Interviewer: The target is a DUF86 domain-containing protein from Alphaproteobacteria: MLSRTAHNALIDIRFNIALIEDFVWGFDFETFERELKTVYATTRALEIISEASRRLPDELKARHPGLLWKQMQSAGNRYRHNDDGVEASLIWRTAHDSLPPLMAVVEAELAAADLEGRQESTDP

The starting nanobody, numbered sequentially rather than by an antibody scheme, is: DVQLVESGGGLVQPGGSLRLSCAASESYYIYFMMAWYRQGPGEQRELVAVIKVLGGTEYADSVKGRFTISRDNAKNMVYLLMSNLRPEDTAVYYCNRAGKKPWGQGTQVTVSS

Computed backbone of the complex, before any changes:
């Protein structure tokens, strides 16, 4: 069962992945790295995802060993360390390679939690 | 699993109009970037229109000025208003989260005299 804190963290991750999908829509990497406003917005959303992942319980992370949880949780400072081109490349690859498997996990965990809530039906 | 249900298709004469509707089994789903796709006989599915999380819209060149995507947050619905329909618009129309599973069964639009 998910705590309220973990449930809210999953919702935050889901929403911010969806925002990043919106932000990168229609770009290739060359156009993305030249659109600084978009790079910055994507970077901030990734920082929010990283922060939220730290609030997830170890039991949840253990169910999904294919994700690089420690790298995700420590990622915030890496997004800010380089020149625009190098940082933009990392941001782009993360958005396209790392977020889809994370979204699948987040949606699966929320669906399982919602099913458990429905089975604990309210008073008649 | 989220289910998507398209409706509003039908048979219409060239020049006519239809409004397609899309409902998701989970209300949060339609707040994401949503799109309409279509697939004609023997063709690959193609993107028709997109509505972004923040409300911006984009259209395929073949439908610009004729089709309008919209979202009603209060009703948890995404719409495609199709005007000045042409025979080449004949297809099964799908709403979808930007090409990601799941897909619905779609709704058939047939433009014929």

Designer: Every structure and binding effect discussed here is predicted, and none is measured.

Interviewer: What does threonine in place of Val53, in the binder's CDR2 loop, do?

Designer: Val53 rests against the target's Leu19 and Asp22, with a backbone hydrogen bond to Asp22. The variant is a better predicted binder, so Thr53 is carried forward. It gives up the packing but adds a second hydrogen bond to Asp22, probably because its hydroxyl suits that carboxylate.

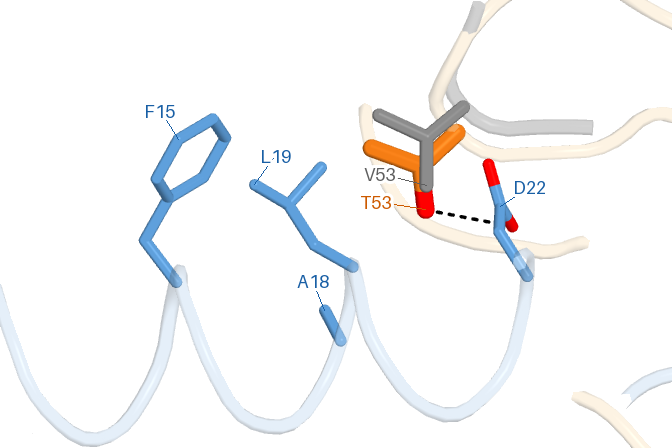
Threonine in place of Val53 near target Phe15, Ala18, Leu19 and Asp22, with the old side chain gray, the new one orange and target residues blue. Here and below, any dashes link polar atoms that lie close in one sampled model; the text counts only contacts that most of the models share.

Interviewer: What about histidine in place of Val50, with glycine in place of Thr53?

Designer: In CDR2, Val50 touches the target's loop residue Trp25, while Thr53 bonds to Asp22. This pair comes out behind in the prediction. His50 only grazes Trp25, and Gly53 keeps just the backbone bond. The binder shifts, and its Phe32 leaves target Arg14 and Ala18. Either mutation could be responsible.

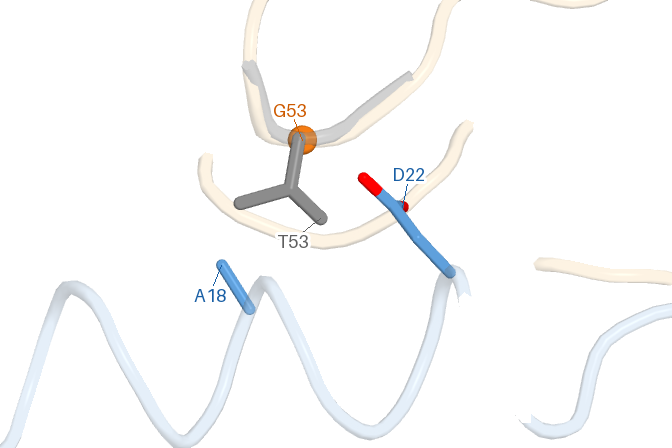
Glycine in place of Thr53 near target Ala18 and Asp22, with the old binder laid onto the new pose.

Interviewer: And in CDR1, aspartate in place of Glu26 plus valine in place of Met33?

Designer: Glu26 forms a salt bridge with target Arg118, close to the like-charged Asp114, and Met33 lies against target Asp22 and Trp25. The modelled interface deteriorates. Asp26 has no lasting contact, while Val33 meets target Glu21 and Trp25 in a shifted pose that costs Thr53 its extra bond to Asp22. The shorter side chains may lack the necessary reach.

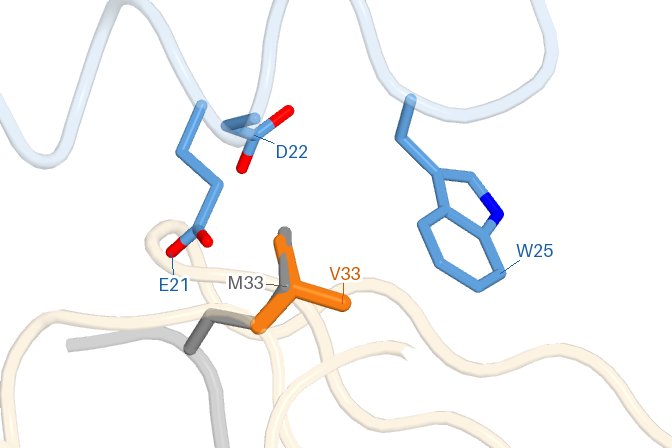
Valine in place of Met33, with target Glu21, Asp22 and Trp25.

Interviewer: How does tyrosine in place of Met33 fare alone?

Designer: It replaces that same contact with target Asp22 and Trp25, and the result is a far poorer predicted binder. No reliable binding arrangement emerges. I suspect a rigid ring cannot fit where flexible methionine does.

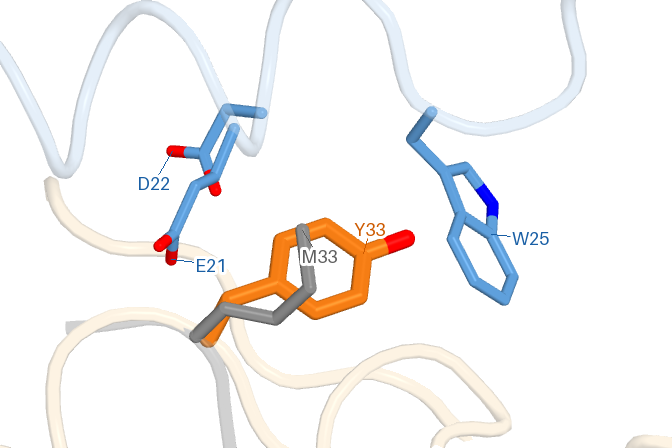
Tyrosine in place of Met33, with target Glu21, Asp22 and Trp25.

Interviewer: What happens with leucine in place of Thr53?

Designer: Threonine has its two hydrogen bonds to target Asp22. The prediction is essentially unchanged, and Thr53 stays. Leucine keeps the backbone bond and reaches target Phe15 and Ala18, so nonpolar contact seems to make up for the lost hydroxyl.

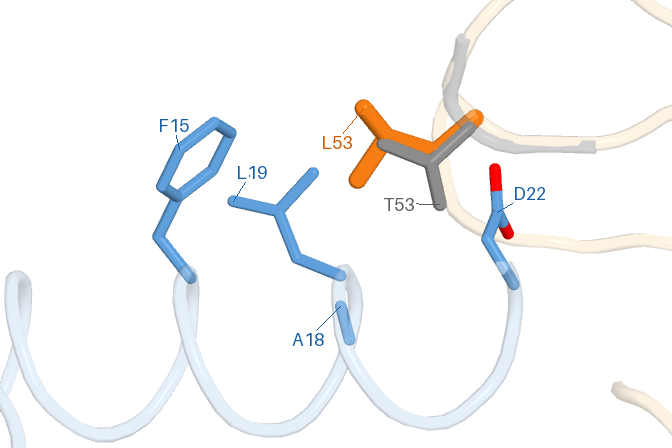
Leucine in place of Thr53, with target Phe15, Ala18, Leu19 and Asp22.

Interviewer: Suppose leucine in place of Thr53 comes with tryptophan in place of Leu54.

Designer: Both old residues hydrogen-bond to target Asp22, and Leu54 also nestles against Leu19. The variant falls behind in the prediction. Trp54 touches target Phe23 instead, Leu53 meets Leu19, and the binder's Lys52 loses Trp25. Since Leu53 alone is neutral, the bulky tryptophan is the likely cause.

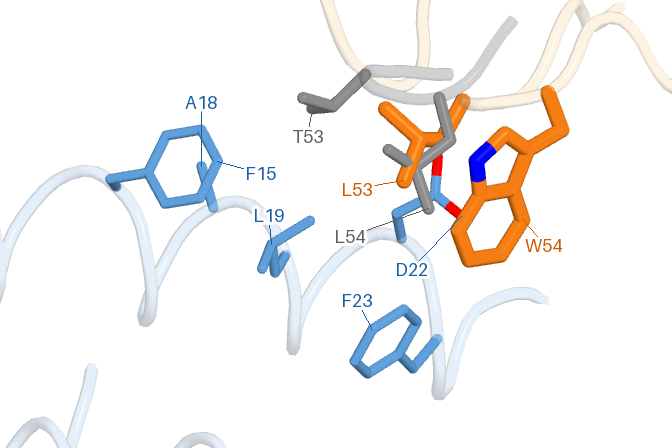
Leucine in place of Thr53 and tryptophan in place of Leu54, with target Leu19, Asp22 and Phe23.

Interviewer: And asparagine in place of Leu54?

Designer: Leu54 supplies that contact with target Leu19 and a backbone bond to Asp22. Predicted binding is much poorer, with no dependable pose. A polar amide is probably a bad partner for the target's leucine.

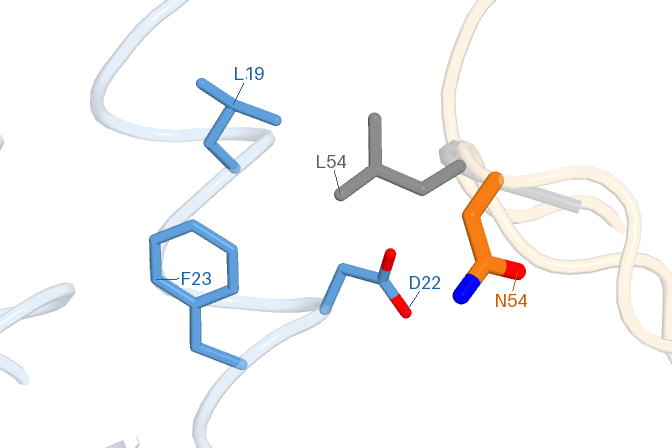
Asparagine in place of Leu54, with target Leu19, Asp22 and Phe23.

Interviewer: What does phenylalanine in place of Thr53 give?

Designer: Thr53 engages only Asp22 on the target. The modelled interface improves, making this the best design so far. Phe53 retains the backbone bond and covers target Phe15, Ala18 and Leu19, although binder Tyr28 loses Arg14. The ring spans more of this nonpolar helical patch than leucine does, which may explain the gain.

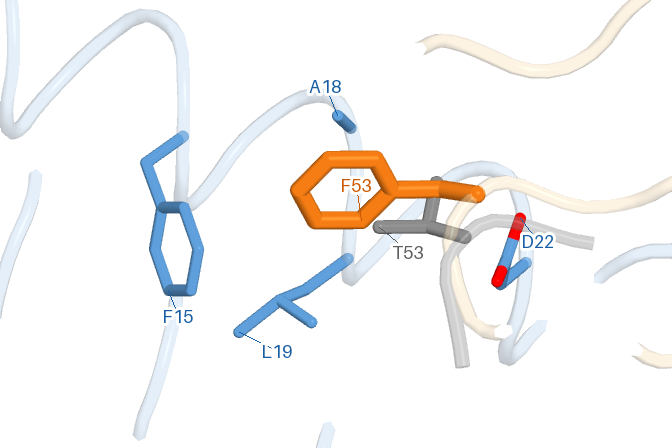
Phenylalanine in place of Thr53, with target Phe15, Ala18, Leu19 and Asp22.

Interviewer: Then lysine in place of Phe53?

Designer: The ring covers those three nonpolar target residues, and with lysine the design comes out far behind in the prediction. Lys53 still touches Phe15 and Ala18 and keeps the backbone bond, but loses Leu19. Placing a charge on this patch is probably costly, even though binder Arg97 gains a salt bridge to target Glu21.

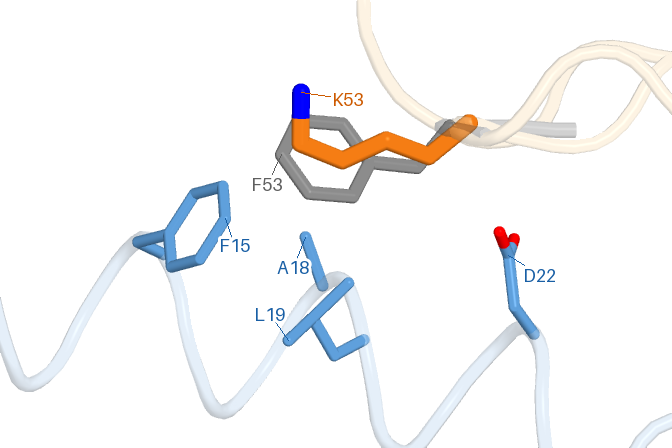
Lysine in place of Phe53, with target Phe15, Ala18, Leu19 and Asp22.

Interviewer: How about isoleucine in place of Phe53, with glycine in place of Ala98 in CDR3?

Designer: Phe53 sits on the same patch, while Ala98 has no persistent target contact. This is a poorer predicted binder. Ile53 touches target Ala18, Leu19 and Asp22 but misses Phe15, and Gly98 just brushes Trp25. Binder Lys52 gains a salt bridge to Asp22, but Leu54 loses both its contacts. Those losses may matter, though I cannot assign them to one mutation.

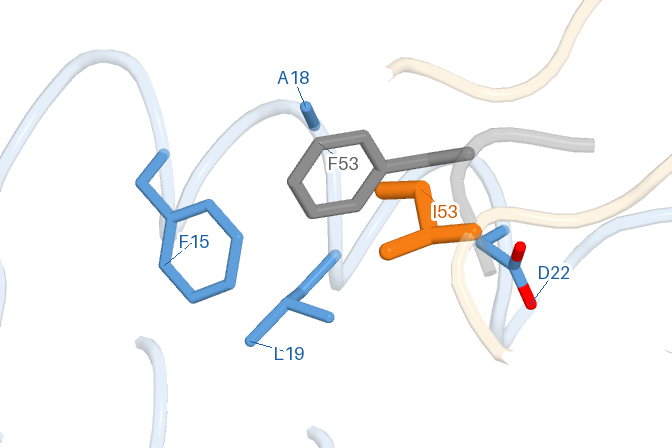
Isoleucine in place of Phe53, with target Phe15, Ala18, Leu19 and Asp22.

Interviewer: What of threonine in place of Lys52 together with isoleucine in place of Leu54?

Designer: Lys52 lies along target Asp22 and Trp25, and Leu54 meets Leu19 and Asp22. The variant drops far behind in the prediction, without a convincing pose. Two side chains that branch close to the backbone might distort CDR2, but there are no contacts to confirm it.

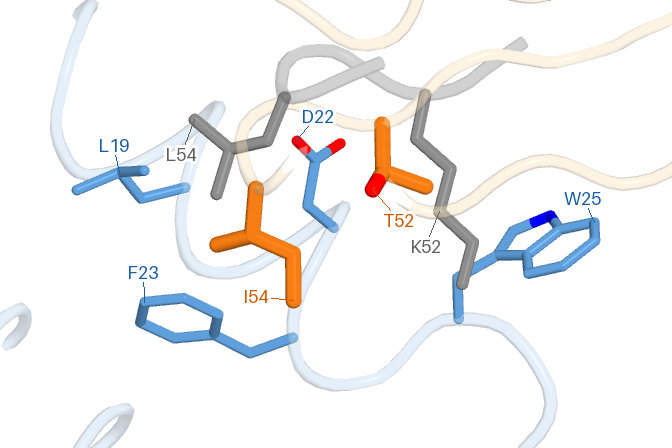
Threonine in place of Lys52 and isoleucine in place of Leu54, with target Leu19, Asp22, Phe23 and Trp25.

Interviewer: And arginine in place of Tyr31, with threonine in place of Phe53?

Designer: Tyr31, in CDR1, has no stable target contact, while Phe53 covers the nonpolar patch. The pair comes out ahead in the prediction and becomes the best design so far. Thr53 again bonds twice to target Asp22, binder Tyr28 regains Arg14, and binder Phe32 adds Phe15. Only Arg31 distinguishes this from the earlier Thr53 design, so it appears responsible. It has no stable contact either, so its effect may be indirect.

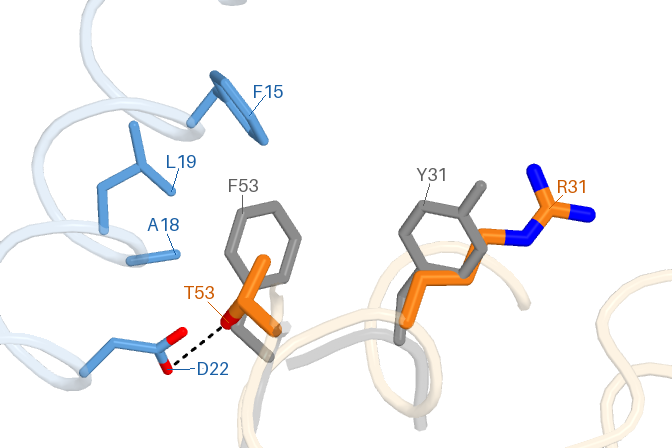
Arginine in place of Tyr31 and threonine in place of Phe53, with target Phe15, Ala18, Leu19 and Asp22.

Interviewer: What follows from tyrosine in place of Lys52?

Designer: Lys52 still rests on target Asp22 and Trp25. The modelled interface deteriorates sharply. Tyrosine touches the same two residues, but binder Val50 and Glu58 lose their hold on Trp25, and Phe32 loses target Phe15. Despite new contacts from binder Met33 and Ala98, the ring seems to upset the fit around Trp25.

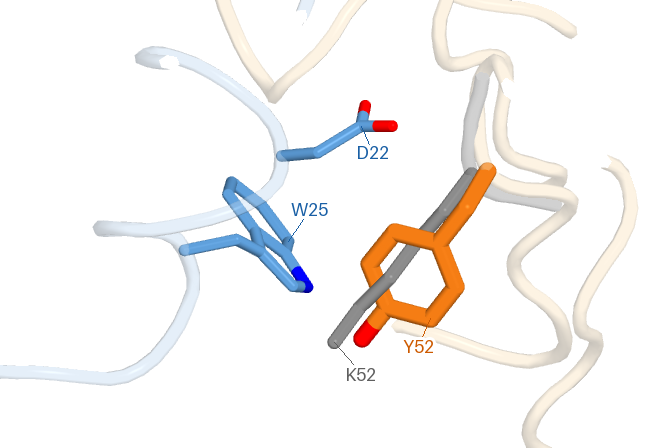
Tyrosine in place of Lys52, with target Asp22 and Trp25.

Interviewer: Consider isoleucine in place of Phe32 and aspartate in place of Thr53.

Designer: Phe32 spans target Arg14, Phe15 and Ala18, and Thr53 bonds to Asp22. The variant is a much poorer predicted binder, and its placement is uncertain. Aspartate may repel Asp22 and isoleucine may cover less of the helix, but their effects cannot be separated.

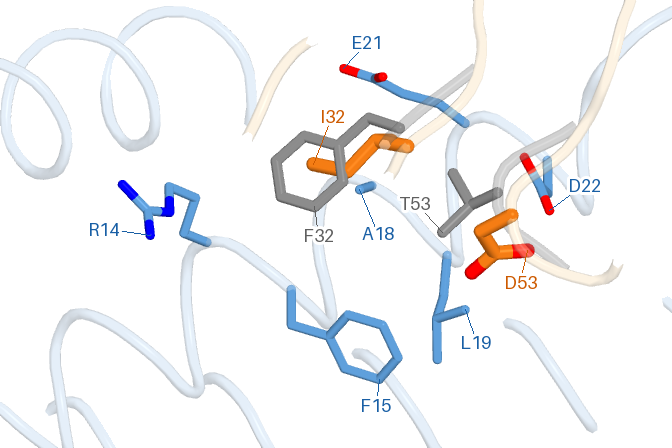
Isoleucine in place of Phe32 and aspartate in place of Thr53, laid onto the earlier design's pose near target Arg14, Phe15, Ala18 and Asp22.

Interviewer: What about proline in place of Tyr28 and histidine in place of Arg97?

Designer: Tyr28, in CDR1, leans on target Arg14 and hydrogen-bonds to Glu107. Arg97, in CDR3, forms salt bridges with target Glu21 and Glu107. The prediction puts this variant behind. Pro28 scarcely reaches Arg14, and His97 only skims Glu21, although binder Tyr29 picks up Glu107. Shorter, mostly neutral histidine makes neither salt bridge, a plausible cost alongside the lost tyrosine.

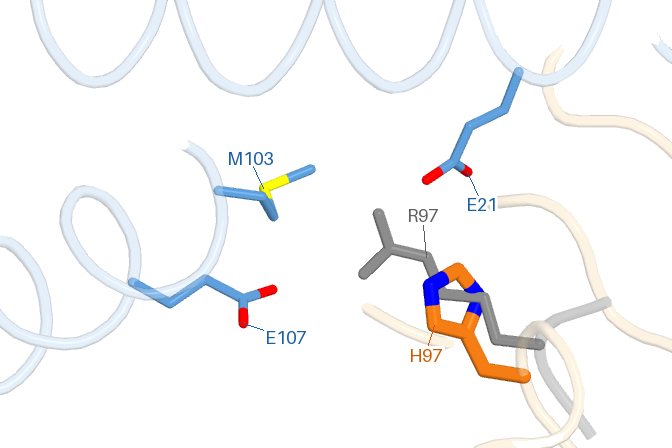
Histidine in place of Arg97, with target Glu21, Met103 and Glu107.

Interviewer: How does threonine in place of Phe32 do?

Designer: The ring lies across target Arg14, Phe15 and Ala18, and with threonine the modelled interface deteriorates. Thr32 reaches only Ala18, which suggests it is too small to cover this stretch of helix.

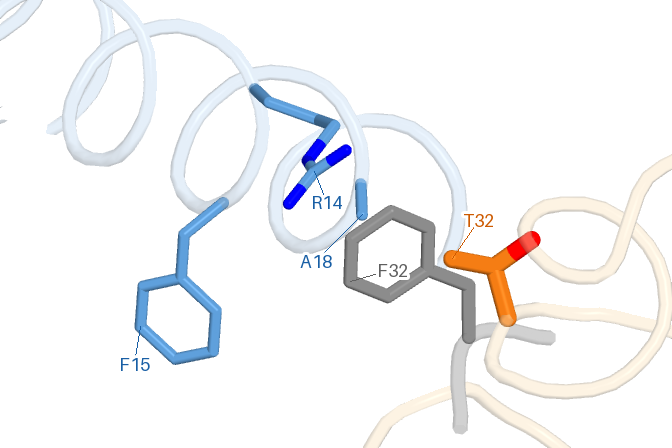
Threonine in place of Phe32, with target Arg14, Phe15 and Ala18.

Interviewer: And asparagine in place of Phe32 with tyrosine in place of Met33?

Designer: Phe32 covers that stretch, and Met33 adjoins target Asp22 and Trp25. This variant comes out far behind in the prediction, with no trustworthy pose. Tyr33 does that by itself, so we learn little about asparagine.

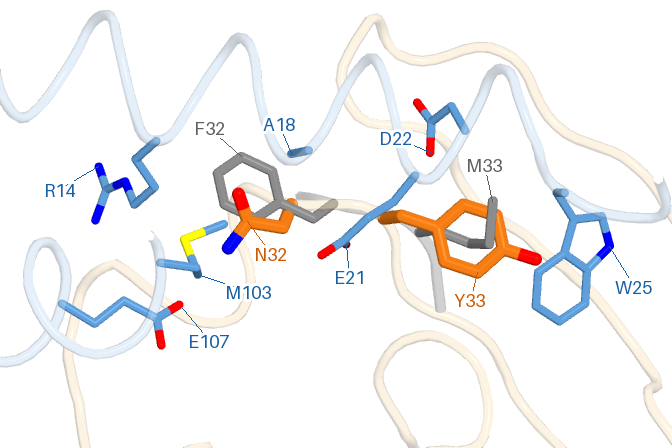
Asparagine in place of Phe32 and tyrosine in place of Met33, with target Arg14, Ala18, Glu21, Asp22 and Trp25.

Interviewer: Which design is best overall?

Designer: The one with arginine in place of Tyr31 and threonine in place of Val53. It is a far better predicted binder than the start, with moderate confidence in the modelled interface. Its sequence is: DVQLVESGGGLVQPGGSLRLSCAASESYYIRFMMAWYRQGPGEQRELVAVIKTLGGTEYADSVKGRFTISRDNAKNMVYLLMSNLRPEDTAVYYCNRAGKKPWGQGTQVTVSS

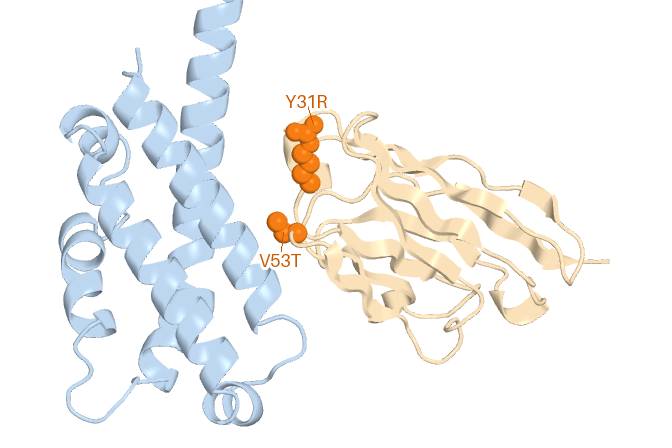
The whole final complex, with the target pale blue, the binder pale orange and the side chains that differ from the start as orange spheres.

Interviewer: What does this target want from a binder?

Designer: The predictions favor nonpolar cover for its helix, with the binder's Phe32 ring over target Arg14, Phe15 and Ala18, and Leu54 against target Leu19. Binder positions 53 and 54 make backbone bonds to target Asp22. Position 53 suits either threonine, which adds a hydrogen bond, or phenylalanine, which covers the nonpolar patch. Arginine is favored at 31 alongside Thr53, for reasons the contacts leave open.

Around target Trp25, the favored design keeps the flexible Met33 and Lys52, supported by Leu47, Val50 and a hydrogen bond from Glu58. The target's acidic Glu21 pairs with binder Arg97 and Lys100, and its Glu107 with binder Arg97 and Tyr28.

The predictions disfavor tyrosine at 33 or 52, lysine at 53, a small side chain at 32, and asparagine or probably tryptophan at 54. They also argue against aspartate at 53 and against giving up Arg97's salt bridges, though that evidence comes only from paired mutations.